# Designing a minibinder for natural cytotoxicity triggering receptor 2

The target is natural cytotoxicity triggering receptor 2, an immune receptor of natural killer cells, here from a laurasiatherian mammal.

Target sequence: MSWRALLPGRLLLLLPGSWALSNAQRLHSMVGQVLSVRCQYPPRGWPYEKKVWRKEVSVYECARLVASSRPHTLTQASRFSIWDNPGAGFFTVTMTGLREEDSGHYWFRIYHPSSNSISKSKRFYLAVSPGEPLP

The starting binder has 87 residues: MSRELLATKTVEIEGKPFTVELYRDSSLPPNVLEVELRAGDKPPLLRVKLHLDNPEQGAAEFRNMDKAEVVNLFWDQQAKLKAFLRQ

The site includes the target's strand residues Ser117 and Ile118, the aromatics Trp19, Tyr60, Trp107 and Tyr111, and charged residues such as Arg54, Glu61 and Arg109. All structures and binding outcomes here come from computed predictions, and none is measured.

Each design is compared with the parent sequence, the best so far. Mutated residues always belong to the binder, and the partners they touch belong to the target.

## 1. H51P, E69D, Q78S

His51 touches His112 and hydrogen-bonds to Ser117 and the Ile118 backbone, Glu69 lies against Trp107, and Gln78 meets Glu61. What happens when all three change?

Result: Predicted binding is much weaker. Pro51 still touches Ile118 but bonds to Arg44 instead, Asp69 moves to Ser22, and Ser78 loses contact. Proline lacks a backbone NH, so disrupted strand pairing is a plausible contributor.

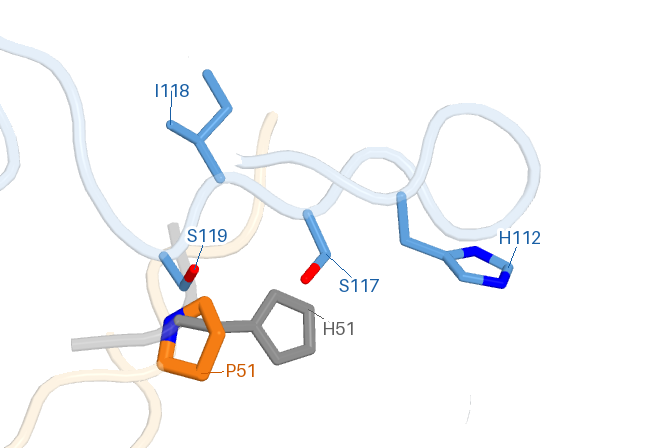
H51P near the target's His112, Ser117 and Ile118, with the old side chain gray, the new one orange and target residues blue. Only one of the repeated predictions is pictured each time, with dashes for its possible hydrogen bonds; some don't hold up in repeat predictions, and the text doesn't count them.

## 2. Q77L, Q78Y

Gln77 grazes Asn116, and Gln78 rests on Glu61. How do leucine and tyrosine fare here?

Result: The design scores far below the parent sequence. It has no reliable predicted pose, so contacts cannot explain the loss.

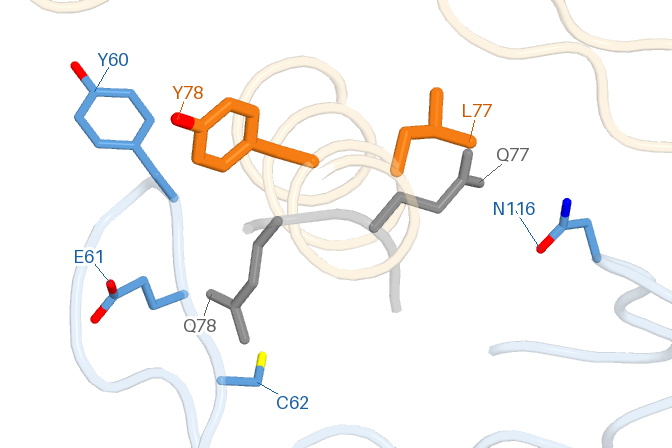
Q77L and Q78Y on the parent's pose, near the target's Tyr60, Glu61 and Asn116.

## 3. Q78R, K82R

Gln78 and Lys82 both touch Glu61, the lysine through a salt bridge. What do two arginines do?

Result: Predicted affinity is about unchanged. Both form salt bridges with Glu61, so extra positive charge seems to add little here.

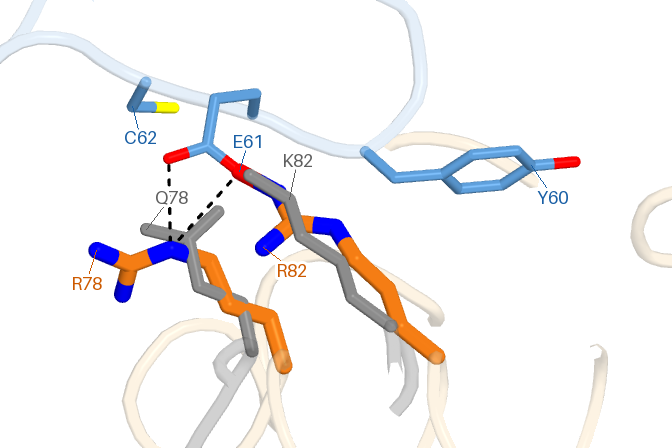
Q78R and K82R beside the target's Tyr60, Glu61 and Cys62.

## 4. L52T, L73W

Both leucines lie against Trp19. What follows from making one polar and the other larger?

Result: The pair is predicted to be harmless. Thr52 only brushes Arg44, and Trp73 brushes Arg109, Ile118 and Ser121, suggesting that these two Trp19 contacts are dispensable.

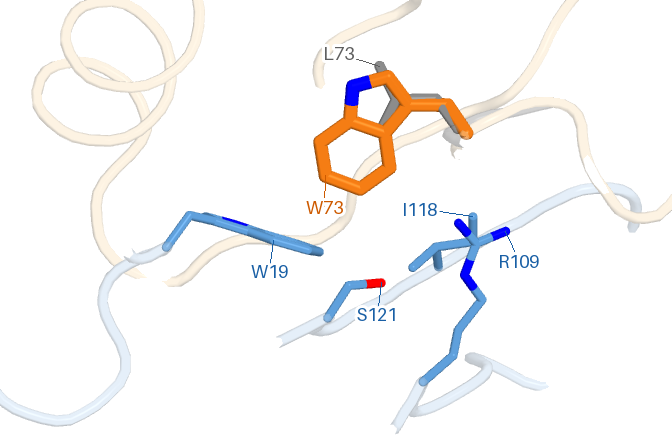
L73W among the target's Trp19, Arg109, Ile118 and Ser121.

## 5. N64D, K67A, A68R

Asn64 has no steady partner, Lys67 touches Val59, and Ala68 lightly meets Glu56, Val59, Trp107 and Arg123. Does rearranging charge matter?

Result: The design scores level with the parent sequence. Asp64 and Ala67 make no lasting contact. Arg68 forms a salt bridge with Glu56 but sits near Arg123, so attraction and repulsion may cancel.

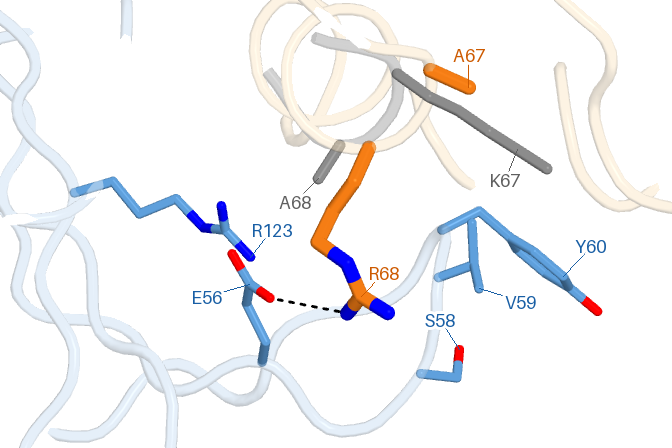
A68R and K67A near the target's Glu56, Val59 and Arg123.

## 6. H51Y, N54D

His51 sits against His112 and Ser117, while Asn54 has no regular partner. What do tyrosine and aspartate bring?

Result: Predicted binding stays much the same. Tyr51 loses the Ser117 hydrogen bond but keeps the packing and the Ile118 backbone bond, so either ring appears to fit. Asp54 remains unengaged.

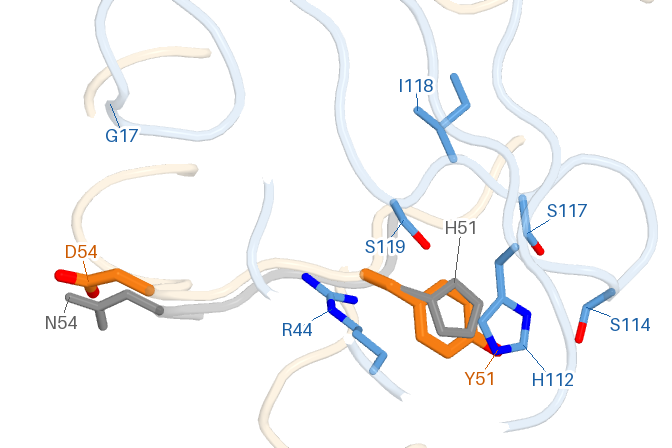
H51Y and N54D with the target's His112, Ser117 and Ile118.

## 7. H51Y, W75A, Q78E

His51 pairs with the target strand, Trp75 covers Arg54, Glu61, Cys62 and Arg64, and Gln78 touches Glu61. How does this combination compare?

Result: Predicted affinity is higher, and this design becomes the parent sequence. Tyr51 adds Ser119, Ala75 makes only light contacts, and the binder's Leu85 reaches the target's Tyr60. Glu78 lies near the like-charged Glu61. Removing tryptophan's bulk may let the binder settle better, though no mutation is isolated.

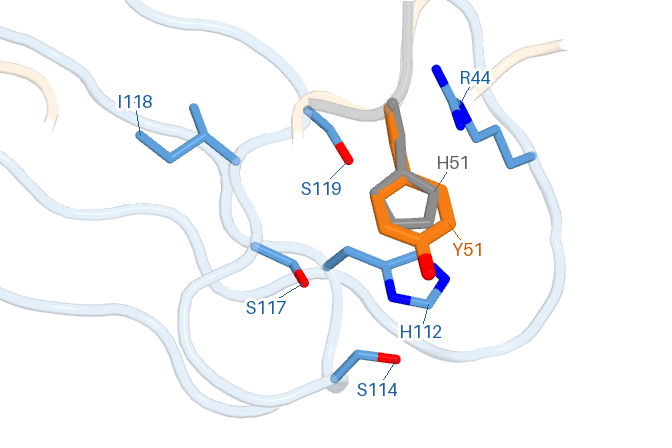
H51Y beside the target's His112, Ser117, Ile118 and Ser119.

## 8. D66T, V70L

Asp66 now skims Arg123, and Val70 has no steady target contact. What do threonine and leucine change?

Result: Together they are expected to enhance affinity, and both are carried forward. Thr66 grazes Ser22, Leu70 stays off the target, and the binder's Gly58 gains a backbone hydrogen bond to the target's Trp19. These small changes do not clearly explain the gain.

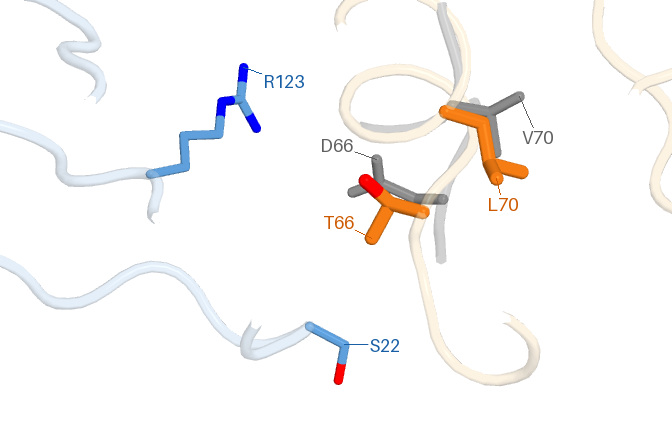
D66T and V70L near the target's Ser22 and Arg123.

## 9. E14I, E69Q, A75Y

Glu14 hydrogen-bonds to Tyr60, Glu69 touches Ser22 and Trp107, and Ala75 brushes Arg54 and residues 60–62. What is the effect of replacing them?

Result: Predicted affinity is far lower. Ile14 loses the hydrogen bond, Gln69 keeps Trp107, and Tyr75 presses against Arg54 and residues 60–62. The binder also loses contacts with the target's Trp19 and Ala20. Both the missing Tyr60 bond and renewed bulk at 75 could contribute.

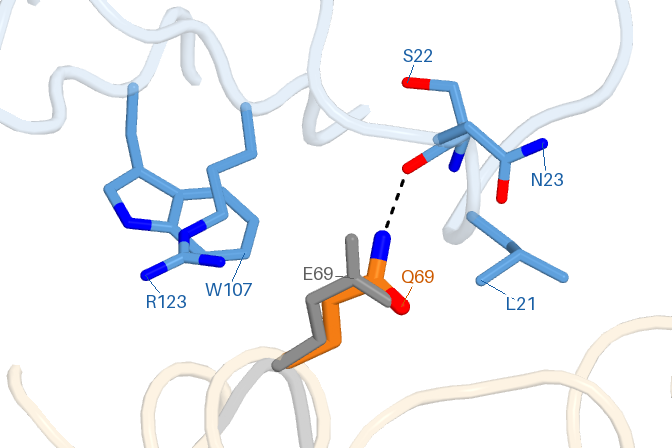
E69Q near the target's Ser22, Trp107 and Arg123.

## 10. R47K, L50D, Q57A

Arg47 grazes Asn116, Leu50 contacts Trp19, and Gln57 skims Gly17 and Ser18. How does the design respond?

Result: The set is predicted to be very harmful, and no dependable pose emerges. A charge at hydrophobic position 50 is one possible cause.

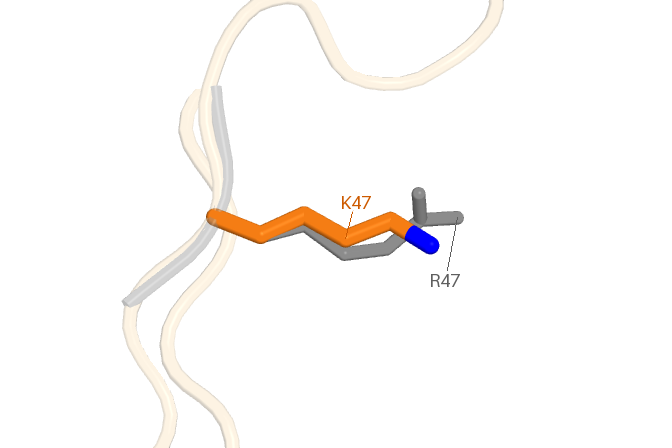
R47K on the parent's pose, with no target residue close enough to draw.

## 11. L73M, D76I, E78N

Leu73 touches Trp19 and Glu78 touches Glu61, while Asp76 forms salt bridges with Arg54 and Arg109 and hydrogen-bonds to Tyr111. What do these substitutions do?

Result: Predicted binding is far weaker, with the pose uncertain. Isoleucine cannot make Asp76's polar bonds, which probably matters, although the other mutations may share responsibility.

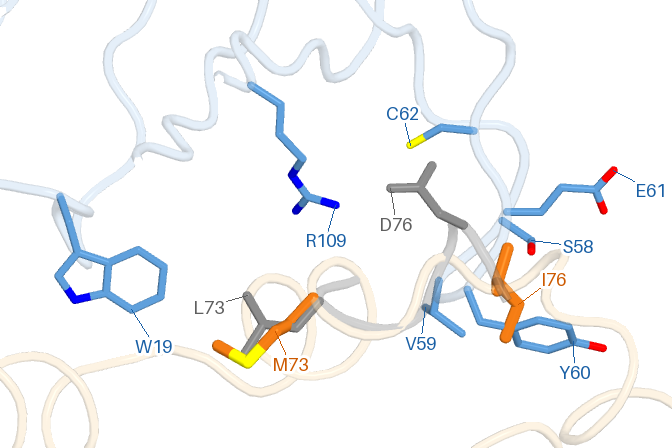
D76I and L73M on the parent's pose, near the target's Trp19 and Arg109.

## 12. K49R, L50E, L73A

Lys49 pairs its backbone with Asn116 and Ile118, and both leucines touch Trp19. Where does changing them lead?

Result: The design scores far below the parent sequence and lacks a trustworthy pose. Arginine can make the same backbone bonds, so replacing the leucines seems the likelier cause.

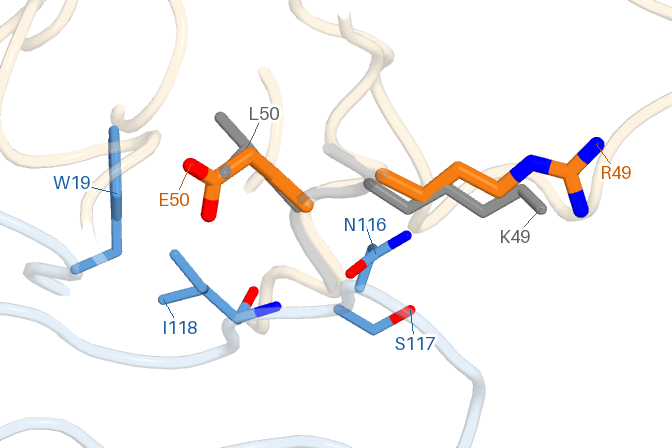
K49R and L50E on the parent's pose, with the target's Trp19 and residues 116–118.

## 13. L50K, E69Q

Leu50 rests on Trp19, and Glu69 on Ser22 and Trp107. What about lysine and glutamine?

Result: The pair is expected to reduce affinity sharply, and the binder cannot be placed with confidence. Position 50 may dislike either charge, though E69Q also appears in design 9 and cannot be cleared.

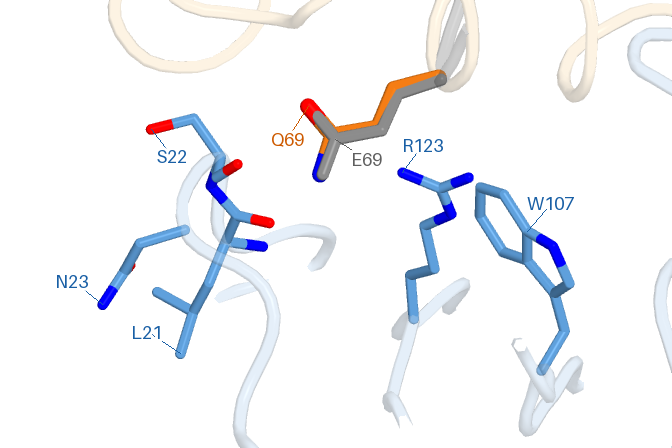
E69Q on the parent's pose, near the target's Ser22 and Trp107.

## 14. Y51P, L52D, E78A

Tyr51 contacts Trp46, His112, Ser114 and Ser117 and bonds to the Ile118 backbone. Leu52 touches Trp19, and Glu78 touches Glu61. How do the replacements perform?

Result: Predicted affinity is lower, and the pose shifts. Asp52 disengages, while Ala78 touches Tyr60 and Glu61. Pro51 loses the Ile118 backbone bond, and the binder's Lys49 loses its bond to Asn116, again suggesting that proline disturbs strand pairing.

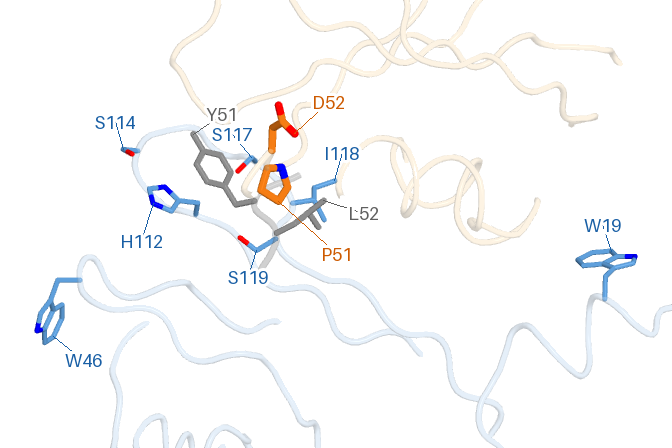
Y51P and L52D near the target's Trp19, His112 and Ile118.

## 15. D53L, A75S

Asp53 forms a salt bridge with Arg44, and Ala75 lightly touches Arg54 and residues 60–62. What comes of leucine and serine?

Result: Predicted binding is stronger, making this the new parent sequence. Leu53 lies against Pro42, and Ser75 hydrogen-bonds to Arg54 and Arg109 while touching Tyr60. The binder's Leu50 and Leu52 leave the target's Trp19. A small hydroxyl probably suits the arginines, but Leu53 may contribute too.

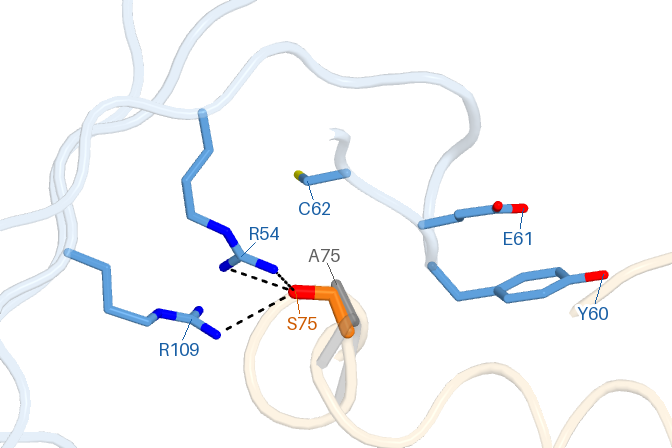
A75S with the target's Arg54, Tyr60 and Arg109, the old binder laid onto the new pose.

## 16. L50K, L53K

Leu50 now only grazes Ile118, and Leu53 touches Pro42. How do two lysines compare?

Result: Predicted affinity is much lower, with no credible pose. Since Leu50 has so little target contact, it may be supporting the binder's own fold; losing the Pro42 contact could also count.

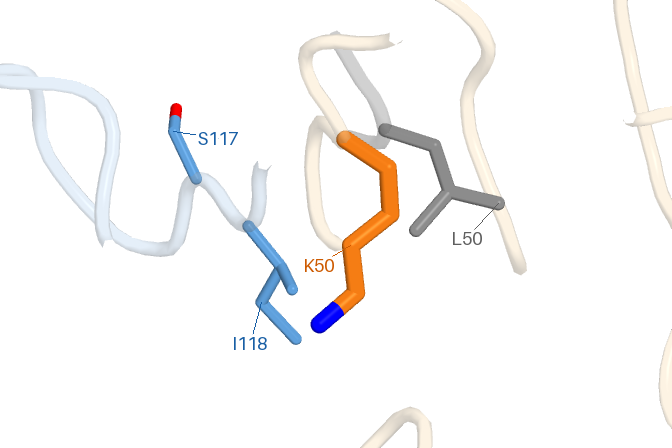
L50K on the parent's pose, beside the target's Ser117 and Ile118.

## 17. A68I, Q77Y

Ala68 skims Trp107 and Arg123, and Gln77 skims Asn116. What do larger side chains do?

Result: The mutations are predicted to be harmless but bring no gain, so neither is kept. Ile68 packs against Trp107 and Arg123, apparently to little effect, and Tyr77 finds no steady partner.

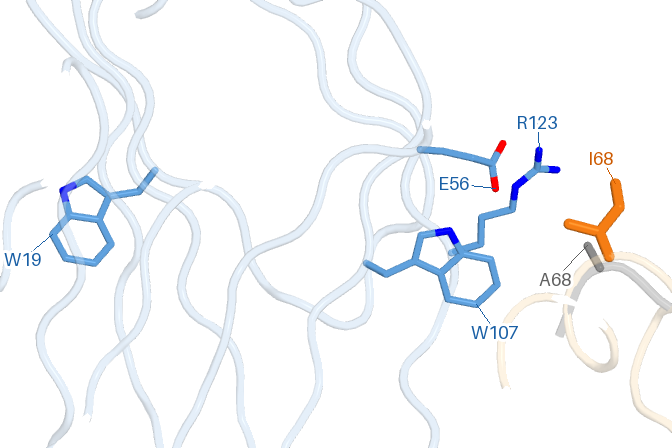
A68I near the target's Trp107 and Arg123.

## What the target wants

The best design is design 15, carrying H51Y, D53L, D66T, V70L, W75S and Q78E. It scores far above the start, with a confidently predicted interface.

Final sequence: MSRELLATKTVEIEGKPFTVELYRDSSLPPNVLEVELRAGDKPPLLRVKLYLLNPEQGAAEFRNMTKAELVNLFSDQEAKLKAFLRQ

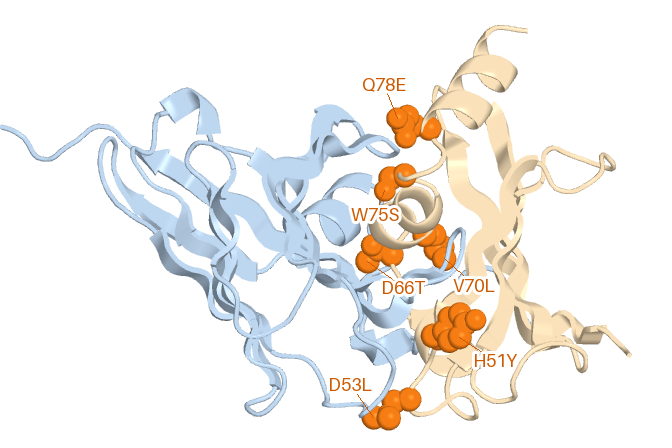
The final complex, with the target pale blue, the binder pale orange and side chains that differ from the start as orange spheres.

The predictions favor a binder strand whose residues 49 and 51 pair with the target's Asn116 and Ile118 backbone, with a ring at 51 against His112 and Ser117. They favor a small residue at binder position 75, best seen as serine, beside Asp76, both engaging the target's Arg54 and Arg109.

In the final model, the binder's Ile13, Val71, Leu81 and Leu85 give the target's Tyr60 hydrophobic partners, and Glu14 hydrogen-bonds to it. The binder's Glu69 and Asn72 meet Trp107, Lys82 pairs with Glu61, and Leu53 covers Pro42.

Because mutations come in groups, individual credit remains uncertain. Still, the predictions argue against charge at binder position 50, proline at 51, large aromatics at 75 and a hydrophobic replacement for Asp76, and they show no reward for extra salt bridges to the target's Glu56 or Glu61.